Scientist: One glutamate on a helix of our target, a tetratricopeptide repeat protein, hydrogen-bonds to the backbone of three consecutive residues of the starting antibody Fv.

The target is: MNIEALECMLAAGKDGALLCFGLGKGWLDAGNPVRAATHLGRCVVLDPQYSAAWKLLGKAWLASGQPQAAREAWQRGLSVAGSKGDQQARKEMQVFLRRLDREQADLAKAG

The starting Fv is: VH: QVQLVQSGAEVKKPGASVKVSCKAFGYTDTDYYMHWVRQAPGQGLEWVGWISMANGNTNYAQKFQGRVTMTRDTSISTAYMELSRLRSDDTAVYYCARSGVLLGILAIWGQGTMVTVSS VL: DIQMTQSPSSVSASVGDRVTIACRASESVGKTVNWYQQRPGKAPQLLIYAADNLLSGVPSRFSGSGSGTDFTLTINSLQPEDFATYYCQQNVNNLYTFGGGTKLEIK

In silico complex, binder last:
């Protein structure tokens, strides 16, 4: 997947939500979660019912050192996946939220 | 309270191996990474690698690839780091530290194990 | 690999002073920078995670800031127990790199 070609397609006015998802996934795979979060944030604005985009947005926020933004993205994605019957995305985001809760509670106890 | 307790100090000759243990108290599952971080006398902190307590997968700093082996025994909540072909510049305090798998934050540290390599 | 450059390497200060320690990443790390305090003969202790989150129980005179490549740890009104060595550390992509440390000494 060529990120540069996808950025050019975005500038040319191609399908906004699907293209932003591809860019977000591409930047995550390339190890640039800050850029990924920007594109995935736009993706969920364009299509708030995009369960997979909410999941990746949370991952991008977490990898950017923003665990609260990650939680919010997964909470929104959980609700969206539930209403759409997307049980796989729902289960994945439930696991992420439970794990994040445990890790943040452990940090509170460590202090 | 969560606590990491490490094995005692070791004195080794160049060319030997050392195996340091780190036992976790207060844990109920294996959904964590155990890290090893060393500190030579008067020097800074150097990350050696981590092991997943859940599945045994490891990630080593490139400097230690081929010389370090990390293992775990989940039945006794213990992680191990073995460093082979020791040389004098491996003399350091070796710390274990725990992180969650999502946040990756080294919040809980062991007391350290001094490893001295001298002829 | 991402390098973390910490400055200054040492600083001399008095009780009551304000001290700022800087850390620069060789490439953007978002906010994935953590700060540790190490007193002589002791293991490091986490102070701040994700650039600006103060760990529970850490005194409010400690604060962190930064995003991208430039990060700071600030200690307001130094206390005798704050004379220690401080390390920044990044953990992007499950790789861990520490800064070289800043030794804070009593003037």
């Amino acid at each position: 997947m060529n990120i540069e070609a996808l950025e050019c397609m975005l500038a040319a006015g191609k399908d906004g939500a699907l293209l932003c998802f591809g860019l977000g996934k591409g930047w995550l795979d390339a190890g640039n979660p800050v850029r990924a979060a920007t594109h995935l944030g736009r993706c969920v604005v364009l299509d708030p019912q995009y369960s997979a985009a909410w999941k990746l947005l949370g991952k991008a926020w977490l990898a950017s050192g923003q665990p609260q933004a990650a939680r919010e993205a997964w909470q929104r994605g959980l609700s969206v996946a539930g209403s759409k019957g997307d049980q796989q995305a729902r289960k994945e985001m439930q696991v992420f939220l439970r794990r994040l809760d445990r890790e943040q509670a452990d940090l509170a106890k460590a202090g | 309270q969560v606590q990491l307790v490490q094995s005692g100090a070791e004195v080794k000759k160049p060319g030997a191996s050392v195996k340091v243990s780190c036992k976790a108290f207060g844990y109920t599952d294996t959904d964590y990474y155990m890290h090893w971080v060393r500190q030579a006398p008067g020097q800074g902190l150097e990350w050696v690698g981590w092991i997943s307590m859940a599945n045994g997968n490891t990630n080593y700093a490139q400097k230690f690839q081929g010389r370090v082996t990390m293992t775990r025994d989940t039945s006794i909540s213990t992680a191990y780091m073995e460093l082979s072909r020791l040389r004098s510049d491996d003399t350091a305090v070796y710390y274990c530290a725990r992180s969650g798998v999502l946040l990756g934050i080294l919040a809980i540290w062991g007391q350290g194990t001094m490893v001295t390599v001298s002829s | 690999d991402i390098q973390m450059t910490q400055s200054p390497s040492s600083v001399s200060a008095s009780v009551g002073d304000r001290v700022t320690i800087a850390c620069r990443a060789s490439e953007s790390v978002g906010k994935t920078v953590n700060w540790y305090q190490q007193r002589p003969g002791k293991a490091p202790q986490l102070l701040i995670y994700a650039a600006d989150n103060l760990l529970s129980g850490v005194p409010s005179r400690f604060s962190g800031s930064g995003s991208g490549t430039d990060f700071t740890l600030t200690i307001n009104s130094l206390q005798p127990e704050d004379f220690a060595t401080y390390y920044c550390q990044q953990n992007v992509n499950n790789l861990y790199t520490f800064g070289g440390g800043t030794k804070l000494e009593i003037k």

What surrounds that glutamate?

Colleague: Every structure and binding effect here is inferred by computation, not observed. Numbering is sequential along each chain, and residues not marked heavy or light are the target's. The glutamate is E103, held by heavy V101, L102 and L103 in CDR-H3. Nearby, heavy D29, D31 and R98 form salt bridges with the target's R102, R99 and D106. The light chain lies around the target's S64 and L107.

Scientist: Heavy A107 grazes the target's L107 and A110, while light L55 rests against its L107 and G111. What's heavy A107N with light L55V likely to do to binding?

Colleague: Likely nothing, so the start remains the working design. The asparagine settles against L107, while the shorter valine only brushes it, and heavy V101 leaves R99. Gains and losses may cancel.

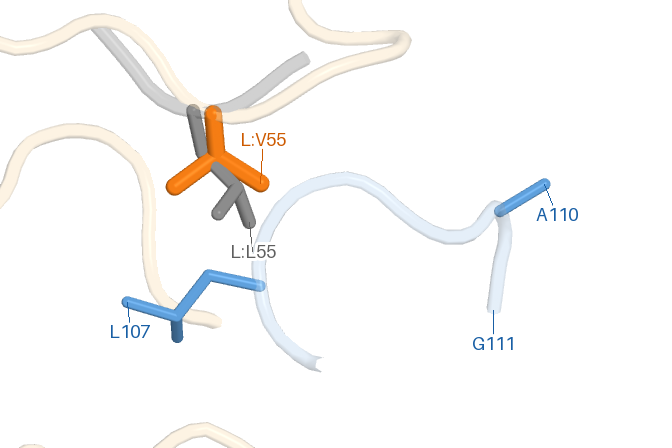
Light L55V near target L107, A110 and G111, with the old side chain gray, the new one orange and target residues blue. These views use one predicted model apiece and draw its polar contacts as dashes; only those that persist from model to model count as bonds in the text.

Scientist: Besides holding E103, heavy V101 touches R99, and heavy L102 touches L62, R99 and L100. I'm deciding whether to order heavy V101T/L102M/A107N. Does it bind better or worse?

Colleague: Better, by prediction, and it becomes the working design. The methionine adds W74 and F96, and the asparagine meets L107. The threonine keeps its backbone bond but loses R99, and light L55 loses G111. Flexible methionine plausibly reaches further into the hydrophobic pocket, though this trial doesn't isolate it.

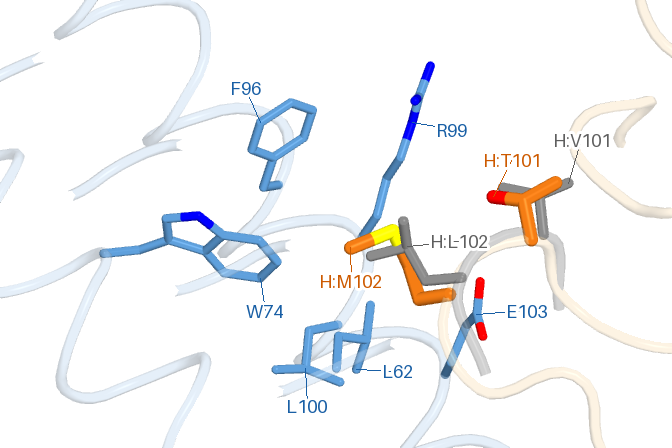
Heavy V101T/L102M with target L62, W74, F96 and E103.

Scientist: Heavy L103 contacts P67, L100 and E103, light G30 skims V34 and S64, and light V92 sits on P33. What consequence does heavy L103V with light G30R/V92Y have?

Colleague: Predicted binding becomes much weaker. The valine contacts P67 and L107, the arginine W61 and Q66, and the tyrosine V34. The pose shifts, breaking light K31's backbone bond to S64 and a salt bridge from heavy D31 to R102. The larger side chains may displace the antibody.

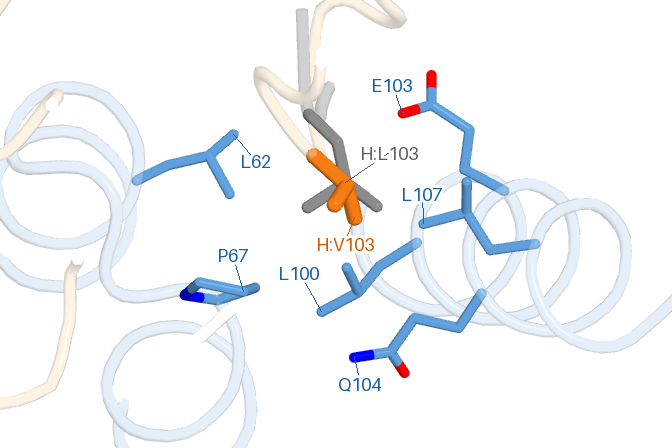
Heavy L103V with target P67, L100, E103 and L107.

Scientist: Light K31 bonds backbone to backbone with S64 and lies against G65 and Q66, and light V92 touches P33. Should light K31R/V92L be avoided?

Colleague: No, it's predicted to boost binding, and both changes carry forward. Both positions keep their partners, while light T32 loses G65. Leucine may cover the proline ring better, but the contacts don't explain the gain.

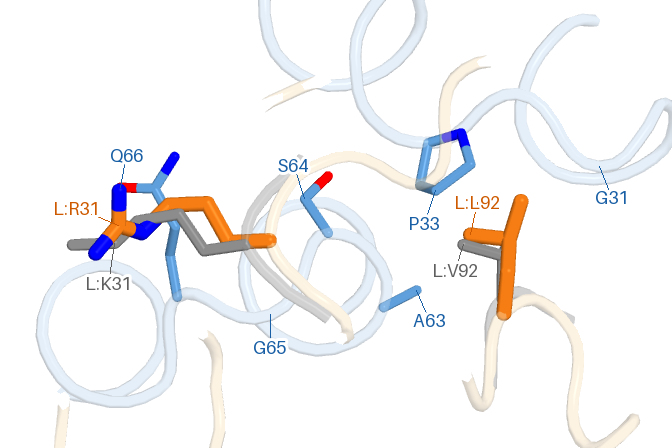
Light K31R/V92L with target P33, S64, G65 and Q66.

Scientist: Heavy T101 holds E103 by its backbone, and light L92 covers P33. What's heavy T101Y with light L92F likely to do?

Colleague: Likely diminish binding sharply. Both contacts survive, so the cause is unclear, though the rings may be too bulky.

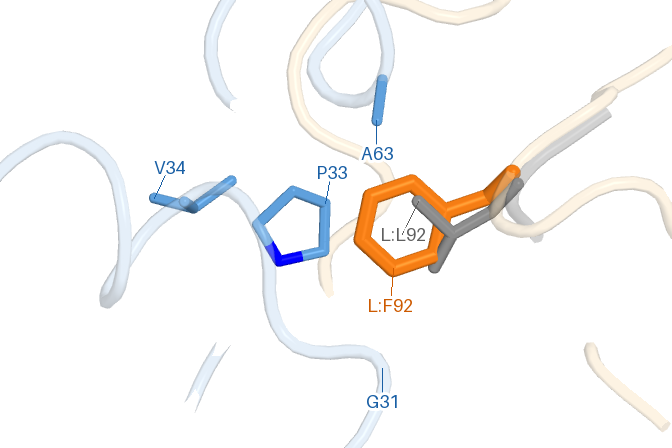
Light L92F with target G31, P33 and V34.

Scientist: Heavy G100 just reaches E103, and heavy L103 nestles among P67, L100 and E103. Would heavy G100H/L103K bind better or worse than the working design?

Colleague: Far worse, in the prediction. No reliable pose emerges. Histidine could crowd the loop, or lysine could bury a charge against nonpolar residues.

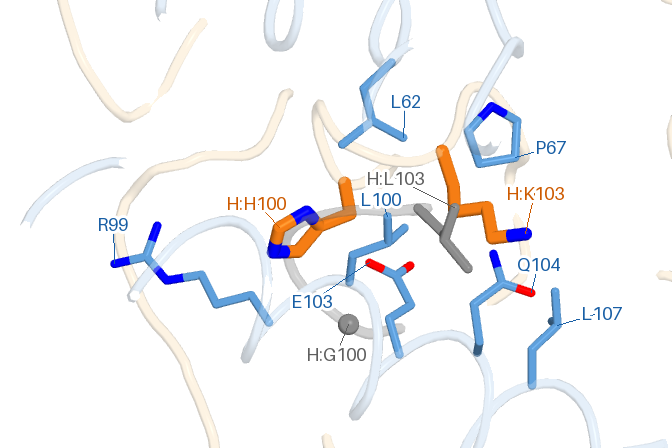
Heavy G100H/L103K with target P67, L100 and E103.

Scientist: Heavy S52 has no stable contact, light V29 grazes S64, and heavy I105 and light L55 both touch L107. What consequence does heavy S52L/I105T with light V29I/L55V have?

Colleague: Computed binding becomes stronger, making this the working design. The leucine remains free, the isoleucine still grazes S64, and the valine keeps L107, which the threonine only skims. Elsewhere, light L46 gains L107, and Q104 gains a contact with heavy L103 and a hydrogen bond with light Y49. Smaller side chains may let that helix settle closer, but no single change can take the credit.

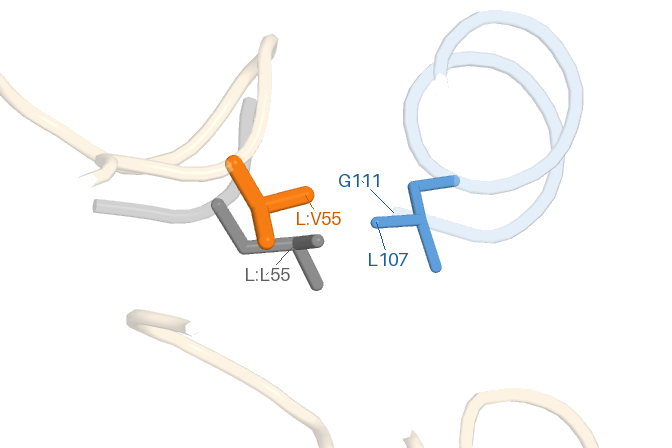
Light L55V with target L107 and G111.

Scientist: Heavy M102 fills the pocket by W74 and F96, and heavy L103 touches P67, L100, E103 and Q104. Should heavy M102Y/L103I be avoided?

Colleague: Yes, predicted binding drops. The tyrosine keeps the same partners, while the isoleucine trades P67 for L107. Light L46 loses L107, and heavy T101 adds a hydrogen bond to E103. These stiffer side chains may fit less comfortably.

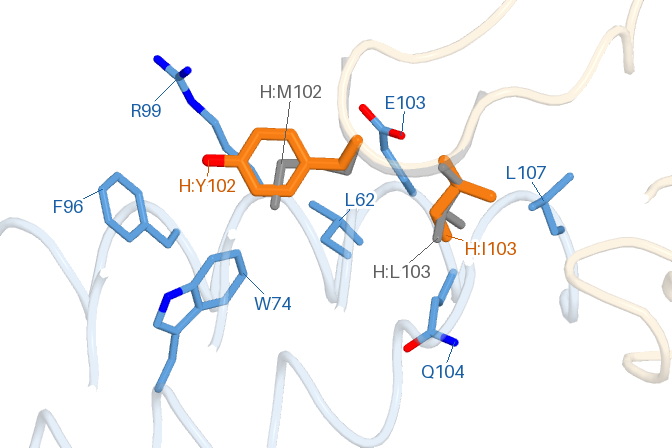
Heavy M102Y/L103I with target W74, F96, E103 and L107.

Scientist: Heavy R98 now only grazes D106. Light T32 touches S64, light L92 touches P33, and light N93 bonds to G31's backbone. What's heavy R98N with light T32Y/L92V/N93Y likely to do?

Colleague: It's expected to diminish binding greatly. There is no dependable pose to read, though two tyrosines might overfill the light chain's side of the interface.

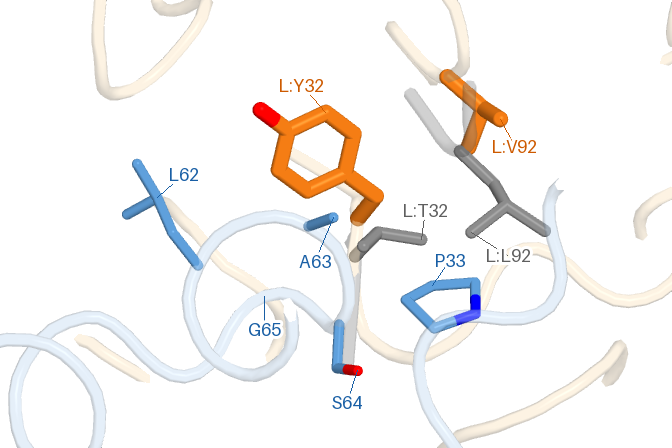
Light T32Y/L92V with target P33, S64 and G65.

Scientist: Heavy L103 sits by P67 and Q104, light I29 and light G30 skim S64, and light S56 touches A108. If I order heavy L103Y with light I29S/G30L/S56F, is binding better or worse?

Colleague: Much worse, as modelled. The tyrosine adds L107 and a hydrogen bond to Q104, the phenylalanine keeps A108, and light N93 gains P33 and A63. But CDR-L1 lets go of S64 and G65, which may outweigh those gains.

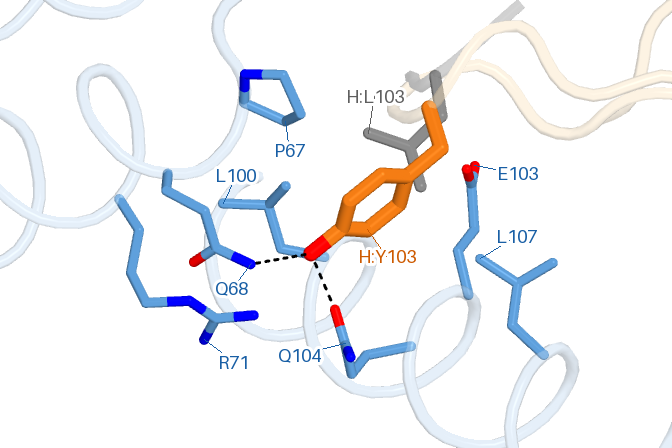
Heavy L103Y with target P67, E103, Q104 and L107.

Scientist: Heavy G100 brushes E103, heavy T105 brushes L107, and light L92 rests on P33. What follows from heavy G100D/T105P with light L92M?

Colleague: Predicted binding becomes far weaker, without a convincing pose. Aspartate might repel E103, and proline might distort CDR-H3.

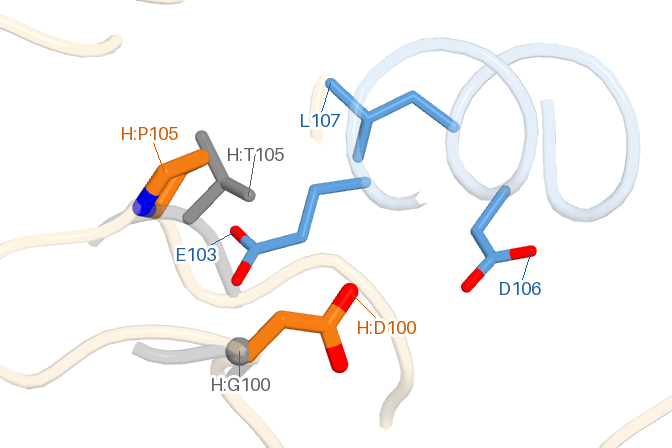
Heavy G100D/T105P, laid onto the earlier design's pose, with target E103, D106 and L107.

Scientist: Heavy D31 pairs with R99, heavy G100 grazes E103, heavy T101 bonds to it, and light N93 holds G31. Should heavy D31E/G100P/T101R with light N93G be avoided?

Colleague: Yes, binding is expected to drop. The proline presses on E103, but the salt bridge and the glycine's hold on G31 are missing. The arginine keeps the backbone bond while placing positive charge near R99, probably an added cost.

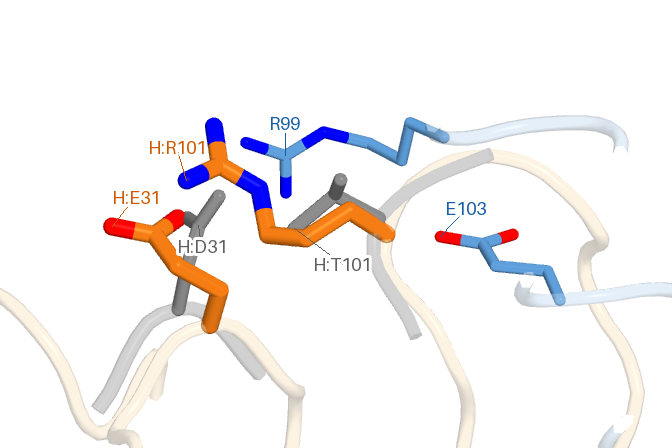
Heavy D31E/T101R with target R99 and E103.

Scientist: Light I29 and light G30 skim S64, light R31 bonds to its backbone, and light Y49 holds Q104 and L107. What's light I29F/G30M/R31W/Y49F likely to do?

Colleague: Likely weaken binding severely. Light F29 finds N32 and light S56 bonds to A108, but the methionine and tryptophan make no lasting contact, and light T32 loses S64. Light F49 keeps L107 but lacks the hydroxyl for Q104. Losing both polar anchors probably matters.

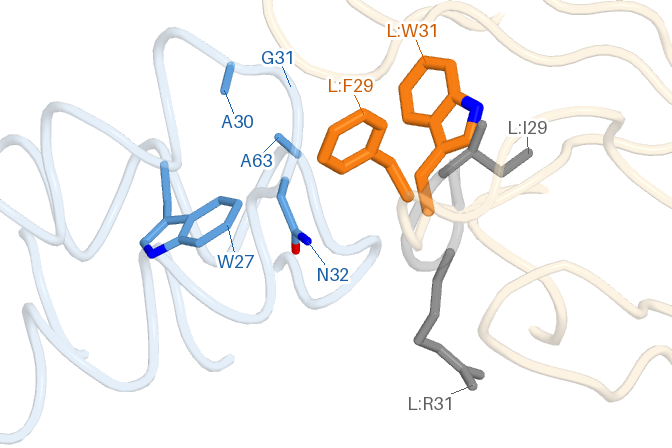
Light I29F/R31W, with the old binder laid onto the new pose, near target W27, G31, N32 and A63.

Scientist: Heavy M102 occupies the W74 pocket, light G30 brushes V34 and S64, and light L92 covers P33. Does heavy M102K with light G30M/L92N bind better or worse?

Colleague: Far worse, by prediction, and no trustworthy pose remains. Lysine and asparagine are presumably poor matches for those nonpolar surfaces.

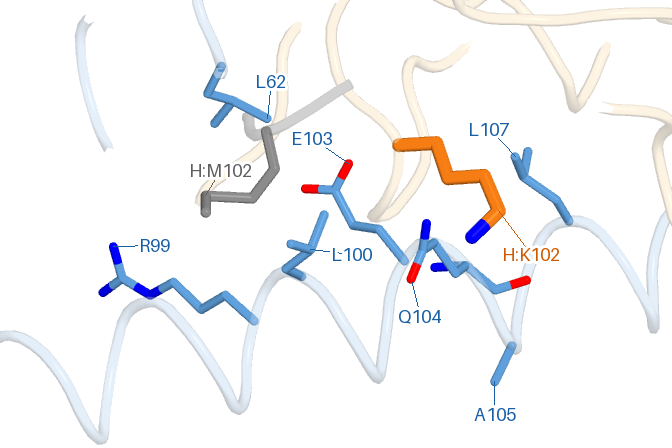
Heavy M102K, laid onto the earlier design's pose, with target L62, R99, L100 and E103.

Scientist: Light A50 lies against G65 and P67, light N53 grazes P67, light S56 touches A108, and light N93 bonds to G31. What consequence does light A50R/N53D/S56V/N93Q have?

Colleague: Modelled binding becomes much weaker. All four keep their neighbours, but the hydrogen bond to G31 disappears. Light T32 also loses S64, light L46 loses L107, and light Y49 loses Q104. Arginine in alanine's space may wedge the surfaces apart.

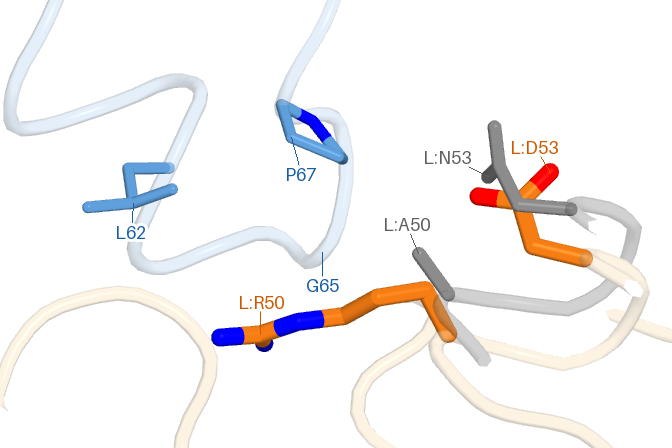
Light A50R/N53D with target L62, G65 and P67.

Scientist: Heavy L52 has no steady partner, heavy G100 skims E103, and light N93 holds G31. Should heavy L52D/G100A with light N93G be avoided?

Colleague: Yes, predicted binding falls steeply. The aspartate pairs with R99, the alanine meets R102 and E103, and the glycine bonds to A63's backbone. But the pose shifts: heavy T101 loses its E103 bond, and heavy M102 loses L62 and W74. The new contacts apparently can't make up for unseating CDR-H3.

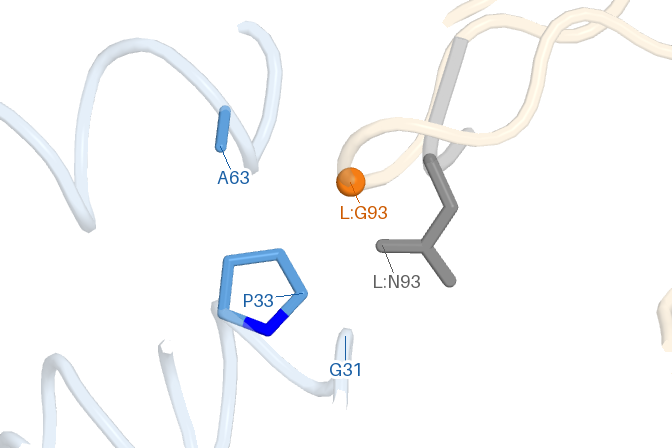
Light N93G with target G31, P33 and A63.

Scientist: Which design comes out best overall?

Colleague: The one carrying heavy S52L/V101T/L102M/I105T/A107N and light V29I/K31R/L55V/V92L. It's predicted to bind far better than the start, with a confidently modelled interface.

Its sequence is: VH: QVQLVQSGAEVKKPGASVKVSCKAFGYTDTDYYMHWVRQAPGQGLEWVGWILMANGNTNYAQKFQGRVTMTRDTSISTAYMELSRLRSDDTAVYYCARSGTMLGTLNIWGQGTMVTVSS VL: DIQMTQSPSSVSASVGDRVTIACRASESIGRTVNWYQQRPGKAPQLLIYAADNLVSGVPSRFSGSGSGTDFTLTINSLQPEDFATYYCQQNLNNLYTFGGGTKLEIK

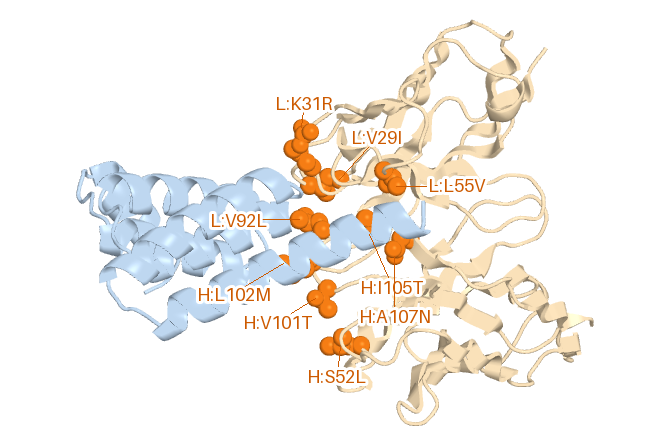
The final complex, with the target pale blue, the binder pale orange and side chains that differ from the start as orange spheres.

Scientist: So what does this target want from a binder?

Colleague: The predictions favor a backbone at heavy 101 to 103 that holds E103, with flexible, nonpolar heavy M102 reaching W74 and F96, and heavy L103 against P67. Acidic heavy D29 and heavy D31 complement R102 and R99. They also favor light R31's backbone on S64, light Y49's hydroxyl at Q104, aliphatic light L92 on P33, light N93 bonded to G31, and modest side chains around L107.

They disfavor replacing heavy G100, putting lysine at heavy 102 or 103, placing aromatics at light 92, and adding much bulk to CDR-L1. Those changes all come in combinations, so individual blame is uncertain. In these models, a new contact seldom pays if it costs the backbone bonds to E103 or S64.